# Side-chain replacements in a nanobody against a Rap1a domain protein

The target is a Rap1a immunity protein domain-containing protein from Alphaproteobacteria. Its site consists of a helix bearing both hydrophobic and amide side chains, together with neighbouring, mostly looped segments. The binder is a nanobody (VHH). All structures and binding effects described here are computed predictions, not laboratory measurements.

Target sequence: MPVSPHLPRALLFGAALIATSALPGHAQPAPPENWPAIKCERYTKAYGEALSKLGRKGLSPDFLDAHQAFLASGCSIKGEVCPRSAEELNLANVMVVMGMNQGMASTFMPFACPKR

Starting nanobody: QVQLQESGGGLVAAGGSLRLSCAASGNISSLLLVGWYRQAPGKERELVASILSNGFADYADSVKGRFTISRDNAKNTVYLAMASLKPEDTAVYYCAATRRVAGFSSSKPEDLFEYWGQGTQVTVSS

Predicted complex (target, then binder):
């Protein structure tokens, strides 16, 4: 019986409490560990929007696979996402512009070419 | 070598409009990204609008819905149409452009831009 109260469900404890009810949509986790995930989520959304608007013409499998590996790592493994074609360079420029307008540091961007 | 020259600045009442122009001495079509920065006294320079060679444009939240960037390759010029101007839009506005993505070396975002104009003053009176 305890909890007719109302509310809220779900829980809620102890830490845990709400771990479970904290199910979820929480704001509880320690902020520093959540910021990289939040930033990567925003970047991933922006990337999907950029692909939808620009299309995939001119984007090589190597470029797309490298970018996907960056995303799959939680934006933490700085793979070498190397734009070479005009369309790849344009997409990279779009991502830099969108990131700059959202306050992302330039060092967050994955674009680099391994040789000159 | 590309040189950029801004024009169209001036004094305007709050709520008014201005159109800035950025004329390039070389082919603007060879520039992948053109942007407008502004810098108010005592503040850091901020990017307010940018446009890629394919027409994709993006804006800072502070000007979204009020400013429009466009390019006219026939006139070799990029424009910033500013509407509903506010006193806080008062600044020197700079046109900047680049042929490449600067982020390859993890440089600061403003290091992306290879060419900069000399600036044009916009003053919005209350």
């Amino acid at each position: 019986m305890p909890v007719s109260p109302h509310l809220p469900r779900a829980l809620l404890f102890g830490a845990a409490l709400i771990a479970t009810s904290a199910l979820p949509g929480h704001a509880q986790p320690a902020p520093p560990e959540n910021w990289p995930a939040i930033k990567c989520e925003r970047y991933t959304k922006a990337y999907g929007e950029a692909l939808s608007k620009l299309g995939r013409k001119g984007l090589s499998p190597d470029f797309l696979d490298a970018h996907q590996a960056f995303l799959a790592s939680g934006c933490s493994i700085k793979g070498e996402v190397c734009p070479r074609s005009a369309e790849e360079l344009n997409l990279a420029n779009v991502m830099v512009v969108m990131g700059m307008n959202q306050g992302m540091a330039s060092t967050f961007m994955p674009f680099a070419c391994p040789k000159r | 070598q590309v040189q950029l020259q801004e024009s169209g600045g001036g004094l305007v009442a709050a709520g008014g409009s201005l159109r800035l122009s950025c004329a390039a001495s070389g082919n603007i079509s060879s520039l992948l990204l053109v942007g407008w920065y502004r810098q108010a006294p005592g503040k850091e320079r901020e990017l307010v609008a940018s446009i890629l060679s394919n027409g994709f444009a993006d804006y800072a939240d502070s000007v979204k819905g009020r400013f429009t960037i466009s390019r006219d390759n026939a006139k070799n010029t990029v424009y910033l149409a500013m509407a509903s101007l506010k006193p806080e839009d008062t600044a020197v506005y700079y046109c900047a452009a680049t042929r490449r993505v600067a982020g390859f070396s993890s440089s600061k975002p403003e290091d992306l831009f290879e060419y900069w104009g000399q600036g044009t003053q916009v003053t919005v009176s209350s």

Numbering is sequential along each chain, not by an antibody scheme, and residues belong to the binder unless assigned to the target. Initially, L33 in CDR1 rests on target V97, while L52 and F56 in CDR2 cover target N93, V94 and M98, and D58 hydrogen-bonds to target N101. In CDR3, V101 meets target N93 and V96, and P109 meets target M100. Each design is compared with the baseline, the best design so far.

## L to F at position 32 and F to I at position 56

This pair is predicted to be harmful. In the baseline, L32 of CDR1 only grazes target N93, whereas F56 lies against target V94 and M98. Isoleucine may cover that hydrophobic patch less well than a ring, but the design has no reliable pose to show which replacement matters.

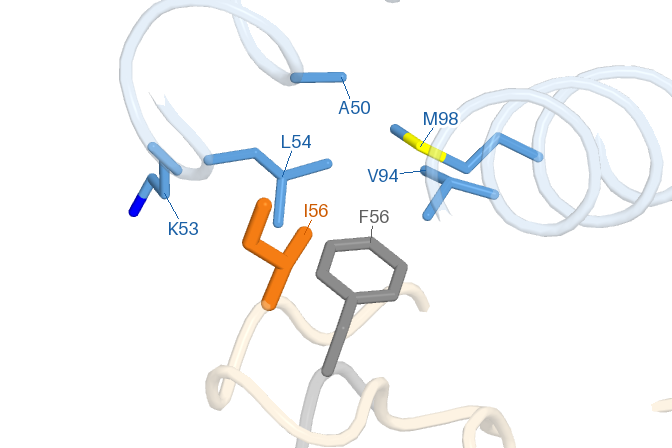
F to I at position 56 near target V94 and M98, with the old side chain gray, the new one orange and target residues blue. The close-ups each come from a single predicted structure, whose polar contacts are dashed; the text counts only contacts that most of the models share.

## L to S at position 52 and P to S at position 109

The design with two serines is predicted to bind worse. It cannot be placed with confidence, but small polar side chains plausibly give up the packing of L52 against target N93 and V94, and of P109 against target M100.

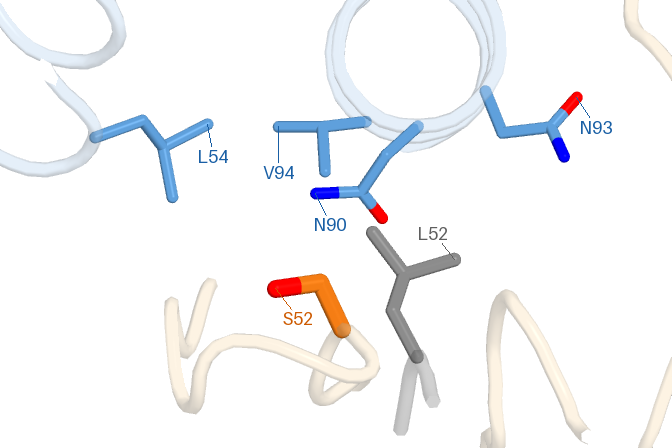
L to S at position 52, beside target N90, N93 and V94.

## L to N at position 32 and D to V at position 58

These replacements are predicted to be beneficial, and both enter the baseline. N32, like the leucine, hardly reaches target N93. V58 gives up aspartate's hydrogen bond to target N101 but packs against both that residue and target V97, while the Y59 backbone gains a bond to target N101. A compact nonpolar side chain may suit this helix face, although its contribution is not isolated.

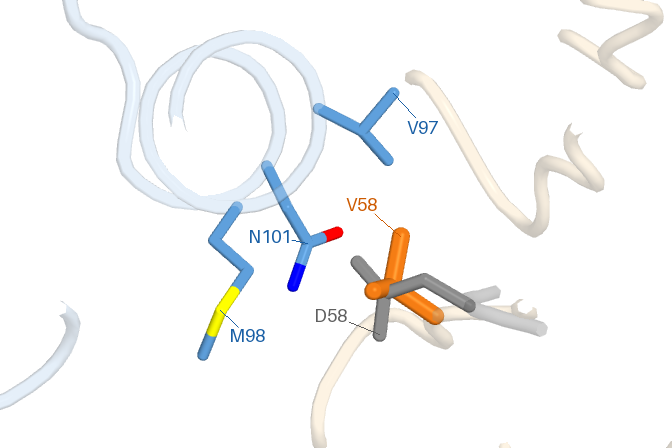
D to V at position 58, beside target V97, M98 and N101.

## A to L at position 102

With this CDR3 replacement, the nanobody is predicted to bind more tightly, so L102 is kept. Alanine touches target A92 and bonds through its backbone to target N93. Leucine loses that bond but lies against target A92, N93 and F111, suggesting that the wider packing more than compensates.

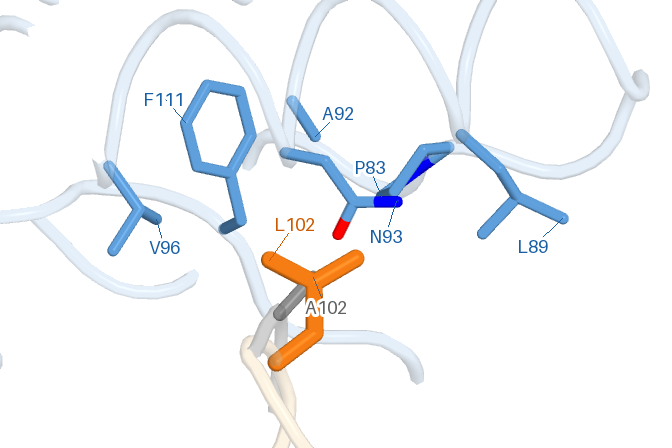
A to L at position 102 near target A92, N93 and F111, with the old binder laid onto the new pose.

## V to E at position 58 and S to Y at position 105

Weaker binding is predicted for this combination. E58 adds target M98 to valine's contacts, and Y105 in CDR3 packs against target T107, which serine only brushes. These contacts do not explain the decline, though placing a charge against hydrophobic residues may be costly.

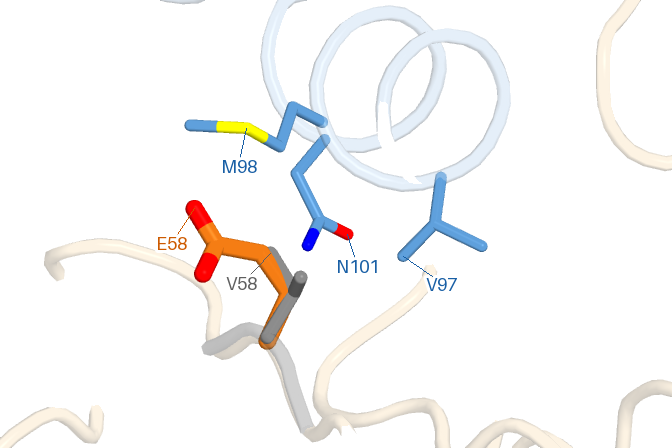
V to E at position 58, beside target V97, M98 and N101.

## L to F at position 52 and S to L at position 106

This design is predicted to bind far worse, and it has no dependable pose. In the baseline, L52 fits against target N93, V94 and V97, while binder S106 in CDR3 pairs backbone to backbone with target S106 and T107. Added bulk could disturb either arrangement.

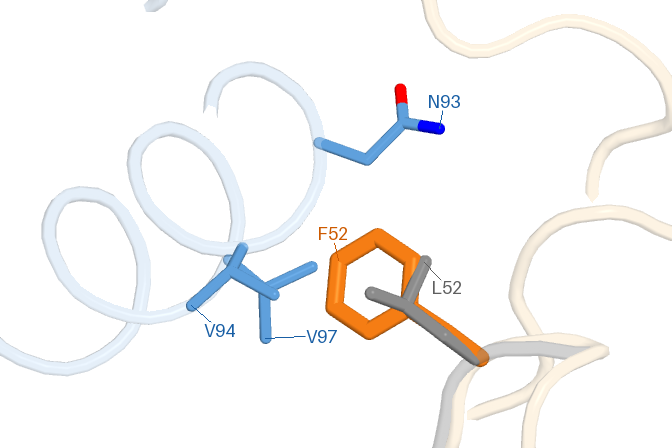
L to F at position 52 near target N93, V94 and V97, laid onto the baseline pose.

## V to Q at position 58 and S to V at position 107

Together, these replacements are predicted to be strongly deleterious. V58 normally sits on target V97 and N101, while S107 in CDR3 skims target A105 and T107. The longer, polar glutamine may fit the helix poorly, but without a trustworthy pose the cause remains open.

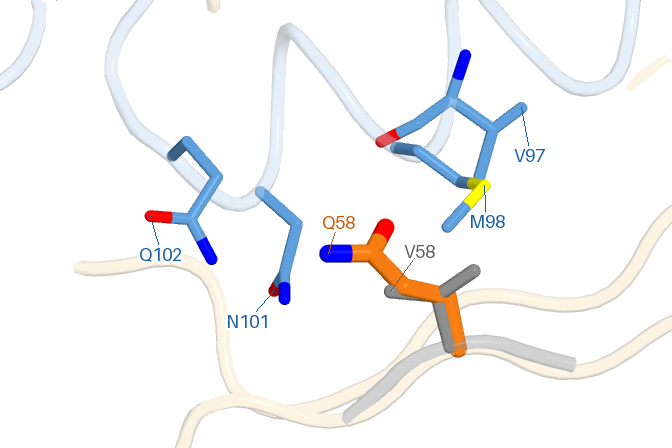
V to Q at position 58 near target V97, M98 and N101, laid onto the baseline pose.

## K to G at position 108

This single replacement is predicted to be very harmful. K108 only brushes target A105, and glycine makes no consistent contact. Nearby, however, binder S106 loses its backbone pairing with target S106 and T107. Glycine's flexibility may unsettle the shape of CDR3 as a whole.

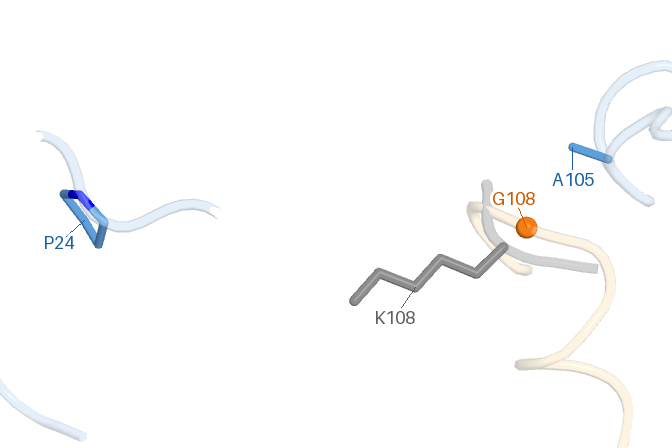
K to G at position 108, with target P24 and A105.

## Y to A at position 59 and S to R at position 105

The resulting design is predicted to bind better and becomes the baseline. A59 in CDR2 retains the backbone bond to target N101. Where serine makes only glancing contact, R105 packs against target T107 and hydrogen-bonds to the backbone of target S106, T107, M109 and F111. F56 also gains target V97. Arginine's reach and multiple donors suit exposed carbonyls and probably contribute, although neither replacement is tested alone.

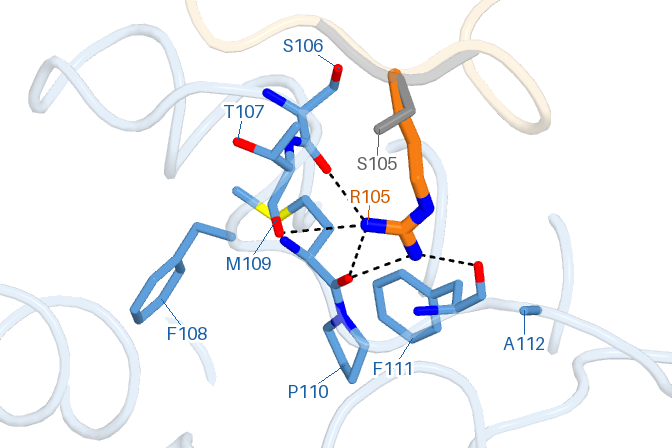
S to R at position 105, among target S106, T107, M109 and F111.

## S to Y at position 106 and F to I at position 113

This CDR3 pair is predicted to be roughly neutral and is not retained. Y106 packs against target V96, M100, A105 and S106 but loses the backbone pairing with target T107, while I113 gives up phenylalanine's contact with target M100. The pose shifts and other contacts rearrange, so gains and losses may cancel.

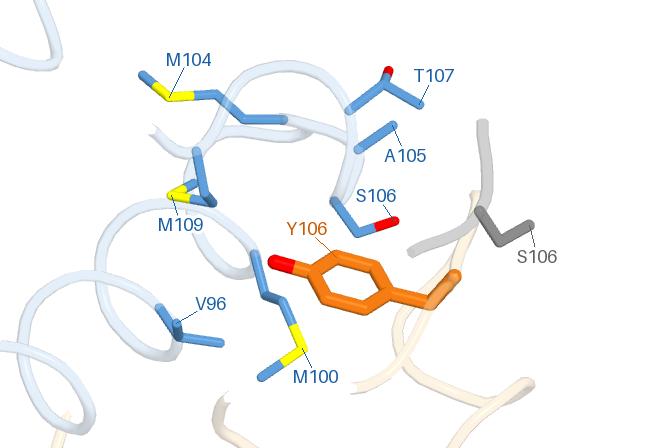
S to Y at position 106, near target V96, M100, A105 and S106.

## S to G at position 106

Glycine here is predicted to be harmless, leaving the baseline unchanged. It keeps a backbone hydrogen bond to target S106 but loses the backbone-to-backbone pairing with target S106 and T107. That pairing appears dispensable in this baseline, perhaps because R105 holds the same segment.

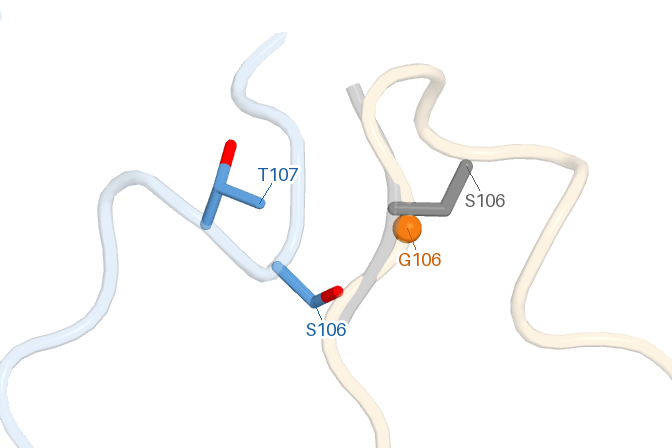
S to G at position 106, beside target S106 and T107.

## F to L at position 56 and S to K at position 106

Much weaker binding is predicted, and no reliable pose emerges. Leucine may not match the reach of F56 across target V94, V97 and M98, while lysine introduces a charge where CDR3 meets target S106 and T107. Either could be responsible.

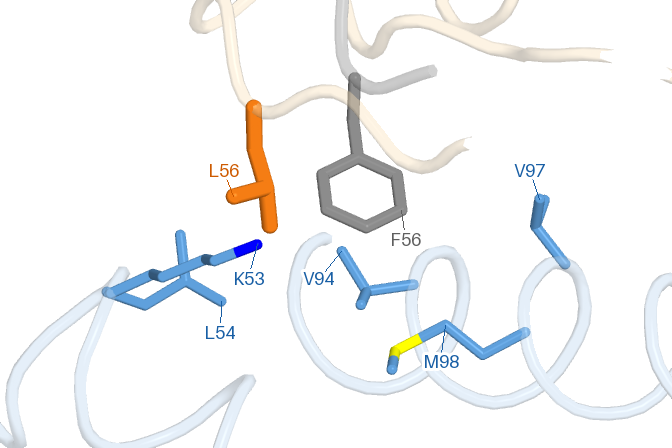
F to L at position 56, beside target V94, V97 and M98.

## A to V at position 59 and S to I at position 106

These replacements are predicted to be highly deleterious. V59 keeps the backbone bond to target N101 and I106 keeps one to target S106, but the backbone pairing disappears and the pose shifts. Because glycine loses that pairing harmlessly, strain from one or both β-branched side chains seems a likelier cause.

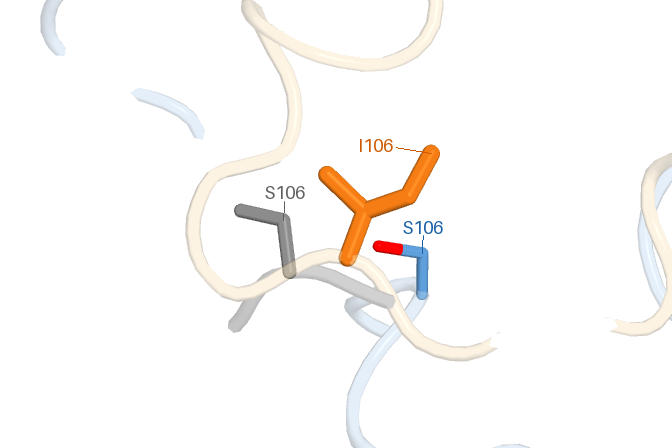
S to I at position 106 near target S106, with the old binder laid onto the new pose.

## V to Y at position 58 and F to Q at position 104

This design is predicted to bind far more weakly. Y58 still meets target V97 and N101, and Q104 in CDR3 preserves the backbone bond to target S106, but A59 loses its bond to target N101. Tyrosine may displace the adjacent backbone, or F104 may help support its own loop.

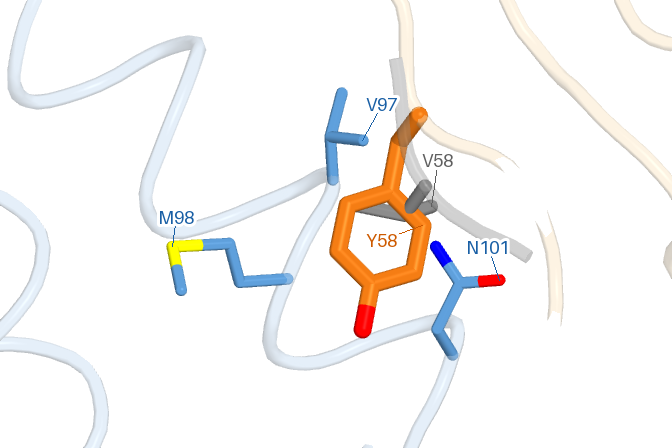
V to Y at position 58, beside target V97, M98 and N101.

## L to M at position 52 and F to L at position 56

The two CDR2 replacements are predicted to be very harmful. L52 and F56 jointly cover target N93, V94, V97 and M98, and their successors cannot be placed confidently. Since both remain hydrophobic, side-chain shape probably matters on this surface.

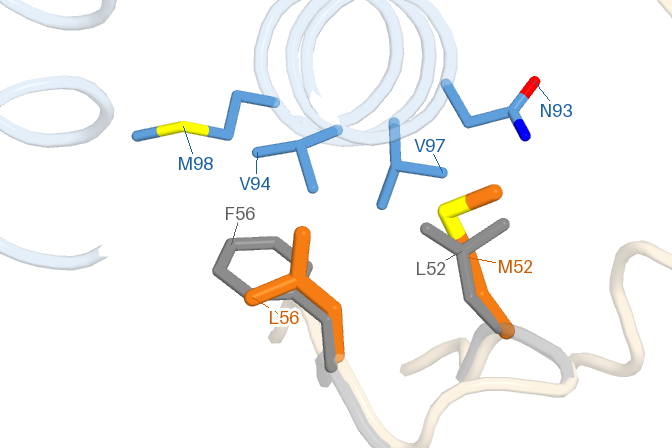
L to M at position 52 and F to L at position 56 near target N93, V94, V97 and M98, laid onto the baseline pose.

## S to G at position 50 and S to G at position 107

With both glycines, the nanobody is predicted to bind much worse. Position 50 in CDR2 loses its faint contact with target V97, and position 107 its faint contact with target T107. Elsewhere, F56 leaves target V97, L112 leaves target M100, and F104 loses its bond to target S106. Such scattered losses suggest loosened loops.

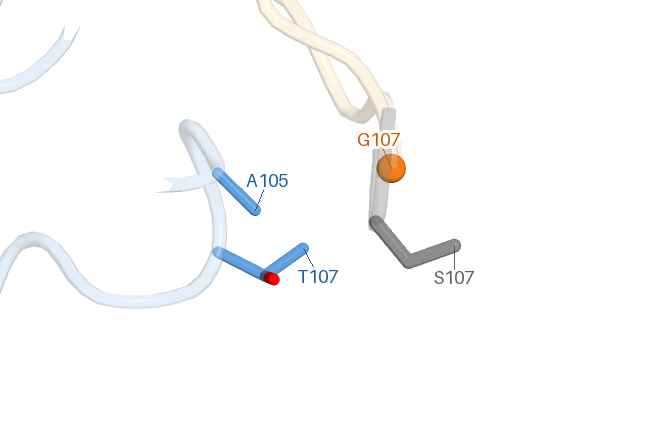
S to G at position 107, near target A105 and T107.

## S to N at position 50 and S to V at position 106

This combination is predicted to be deleterious. N50 remains peripheral, grazing target M100 as well as V97. V106 loses the backbone pairing with target T107, and V101 leaves target N93, although P109 gains target M100. The contacts identify no clear cause.

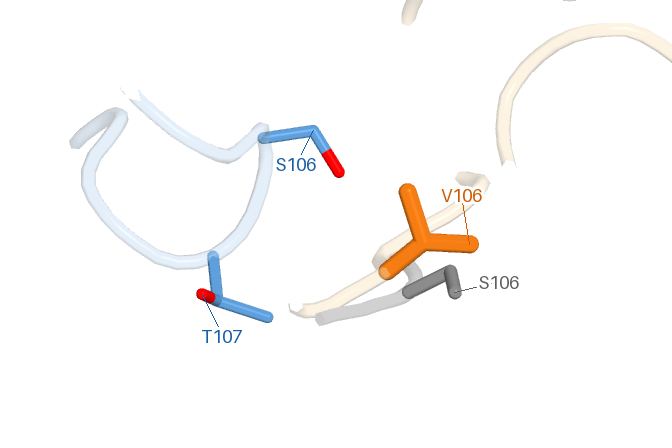
S to V at position 106, beside target S106 and T107.

## P to M at position 109

Methionine at this CDR3 position is predicted to be harmful. It packs against target M100, whereas proline rests on target A105. The new contact may not repay the loss of proline's backbone constraint, a reading consistent with the earlier design carrying serine here.

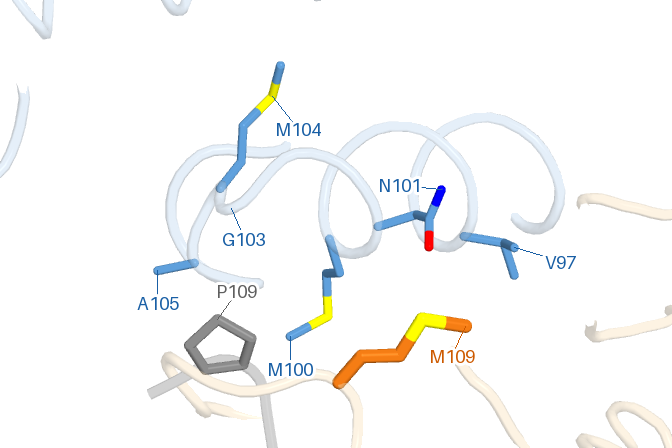
P to M at position 109, near target M100, G103 and A105.

## The final design

The best design overall is predicted to bind far better than the starting nanobody, with a confidently modelled interface. It carries L to N at position 32, D to V at position 58, Y to A at position 59, A to L at position 102 and S to R at position 105.

Final sequence: QVQLQESGGGLVAAGGSLRLSCAASGNISSLNLVGWYRQAPGKERELVASILSNGFAVAADSVKGRFTISRDNAKNTVYLAMASLKPEDTAVYYCAATRRVLGFRSSKPEDLFEYWGQGTQVTVSS

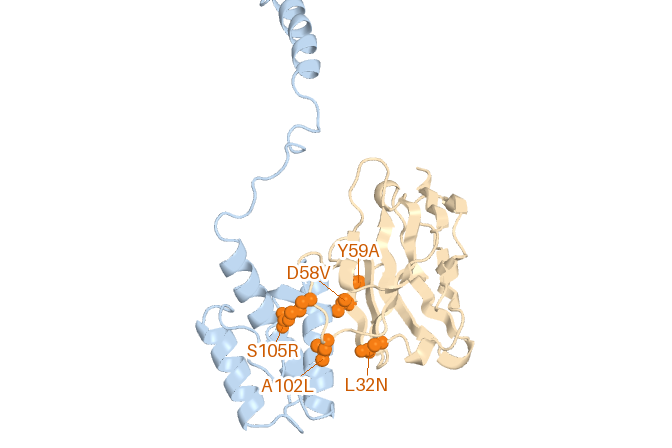
The whole final complex, with the target pale blue, the binder pale orange and side chains that differ from the start as orange spheres.

## What the target asks of a binder

Along the target helix, the predictions favor closely fitted hydrophobic side chains: leucine at 52, phenylalanine at 56, compact valine at 58 and leucine at 102, the only gain shown in isolation. L33 covers target V97, and framework L47 joins L112 and F113 around target M100. Polar contacts complete the interface, with N54 bonding to target N90, the backbone at 59 to target N101, and a long hydrogen-bond donor, R105, to the target backbone between S106 and F111.

The predictions also favor preserving the shape of CDR3, keeping P109 and avoiding glycine at 108. Position 106 accepts glycine, and tyrosine in one pairing, but designs with leucine, isoleucine, valine or lysine there fare worse. So do those that alter L52 or F56, put longer polar or aromatic residues at 58, or replace S50 or S107, although all of these cautions rest on paired replacements.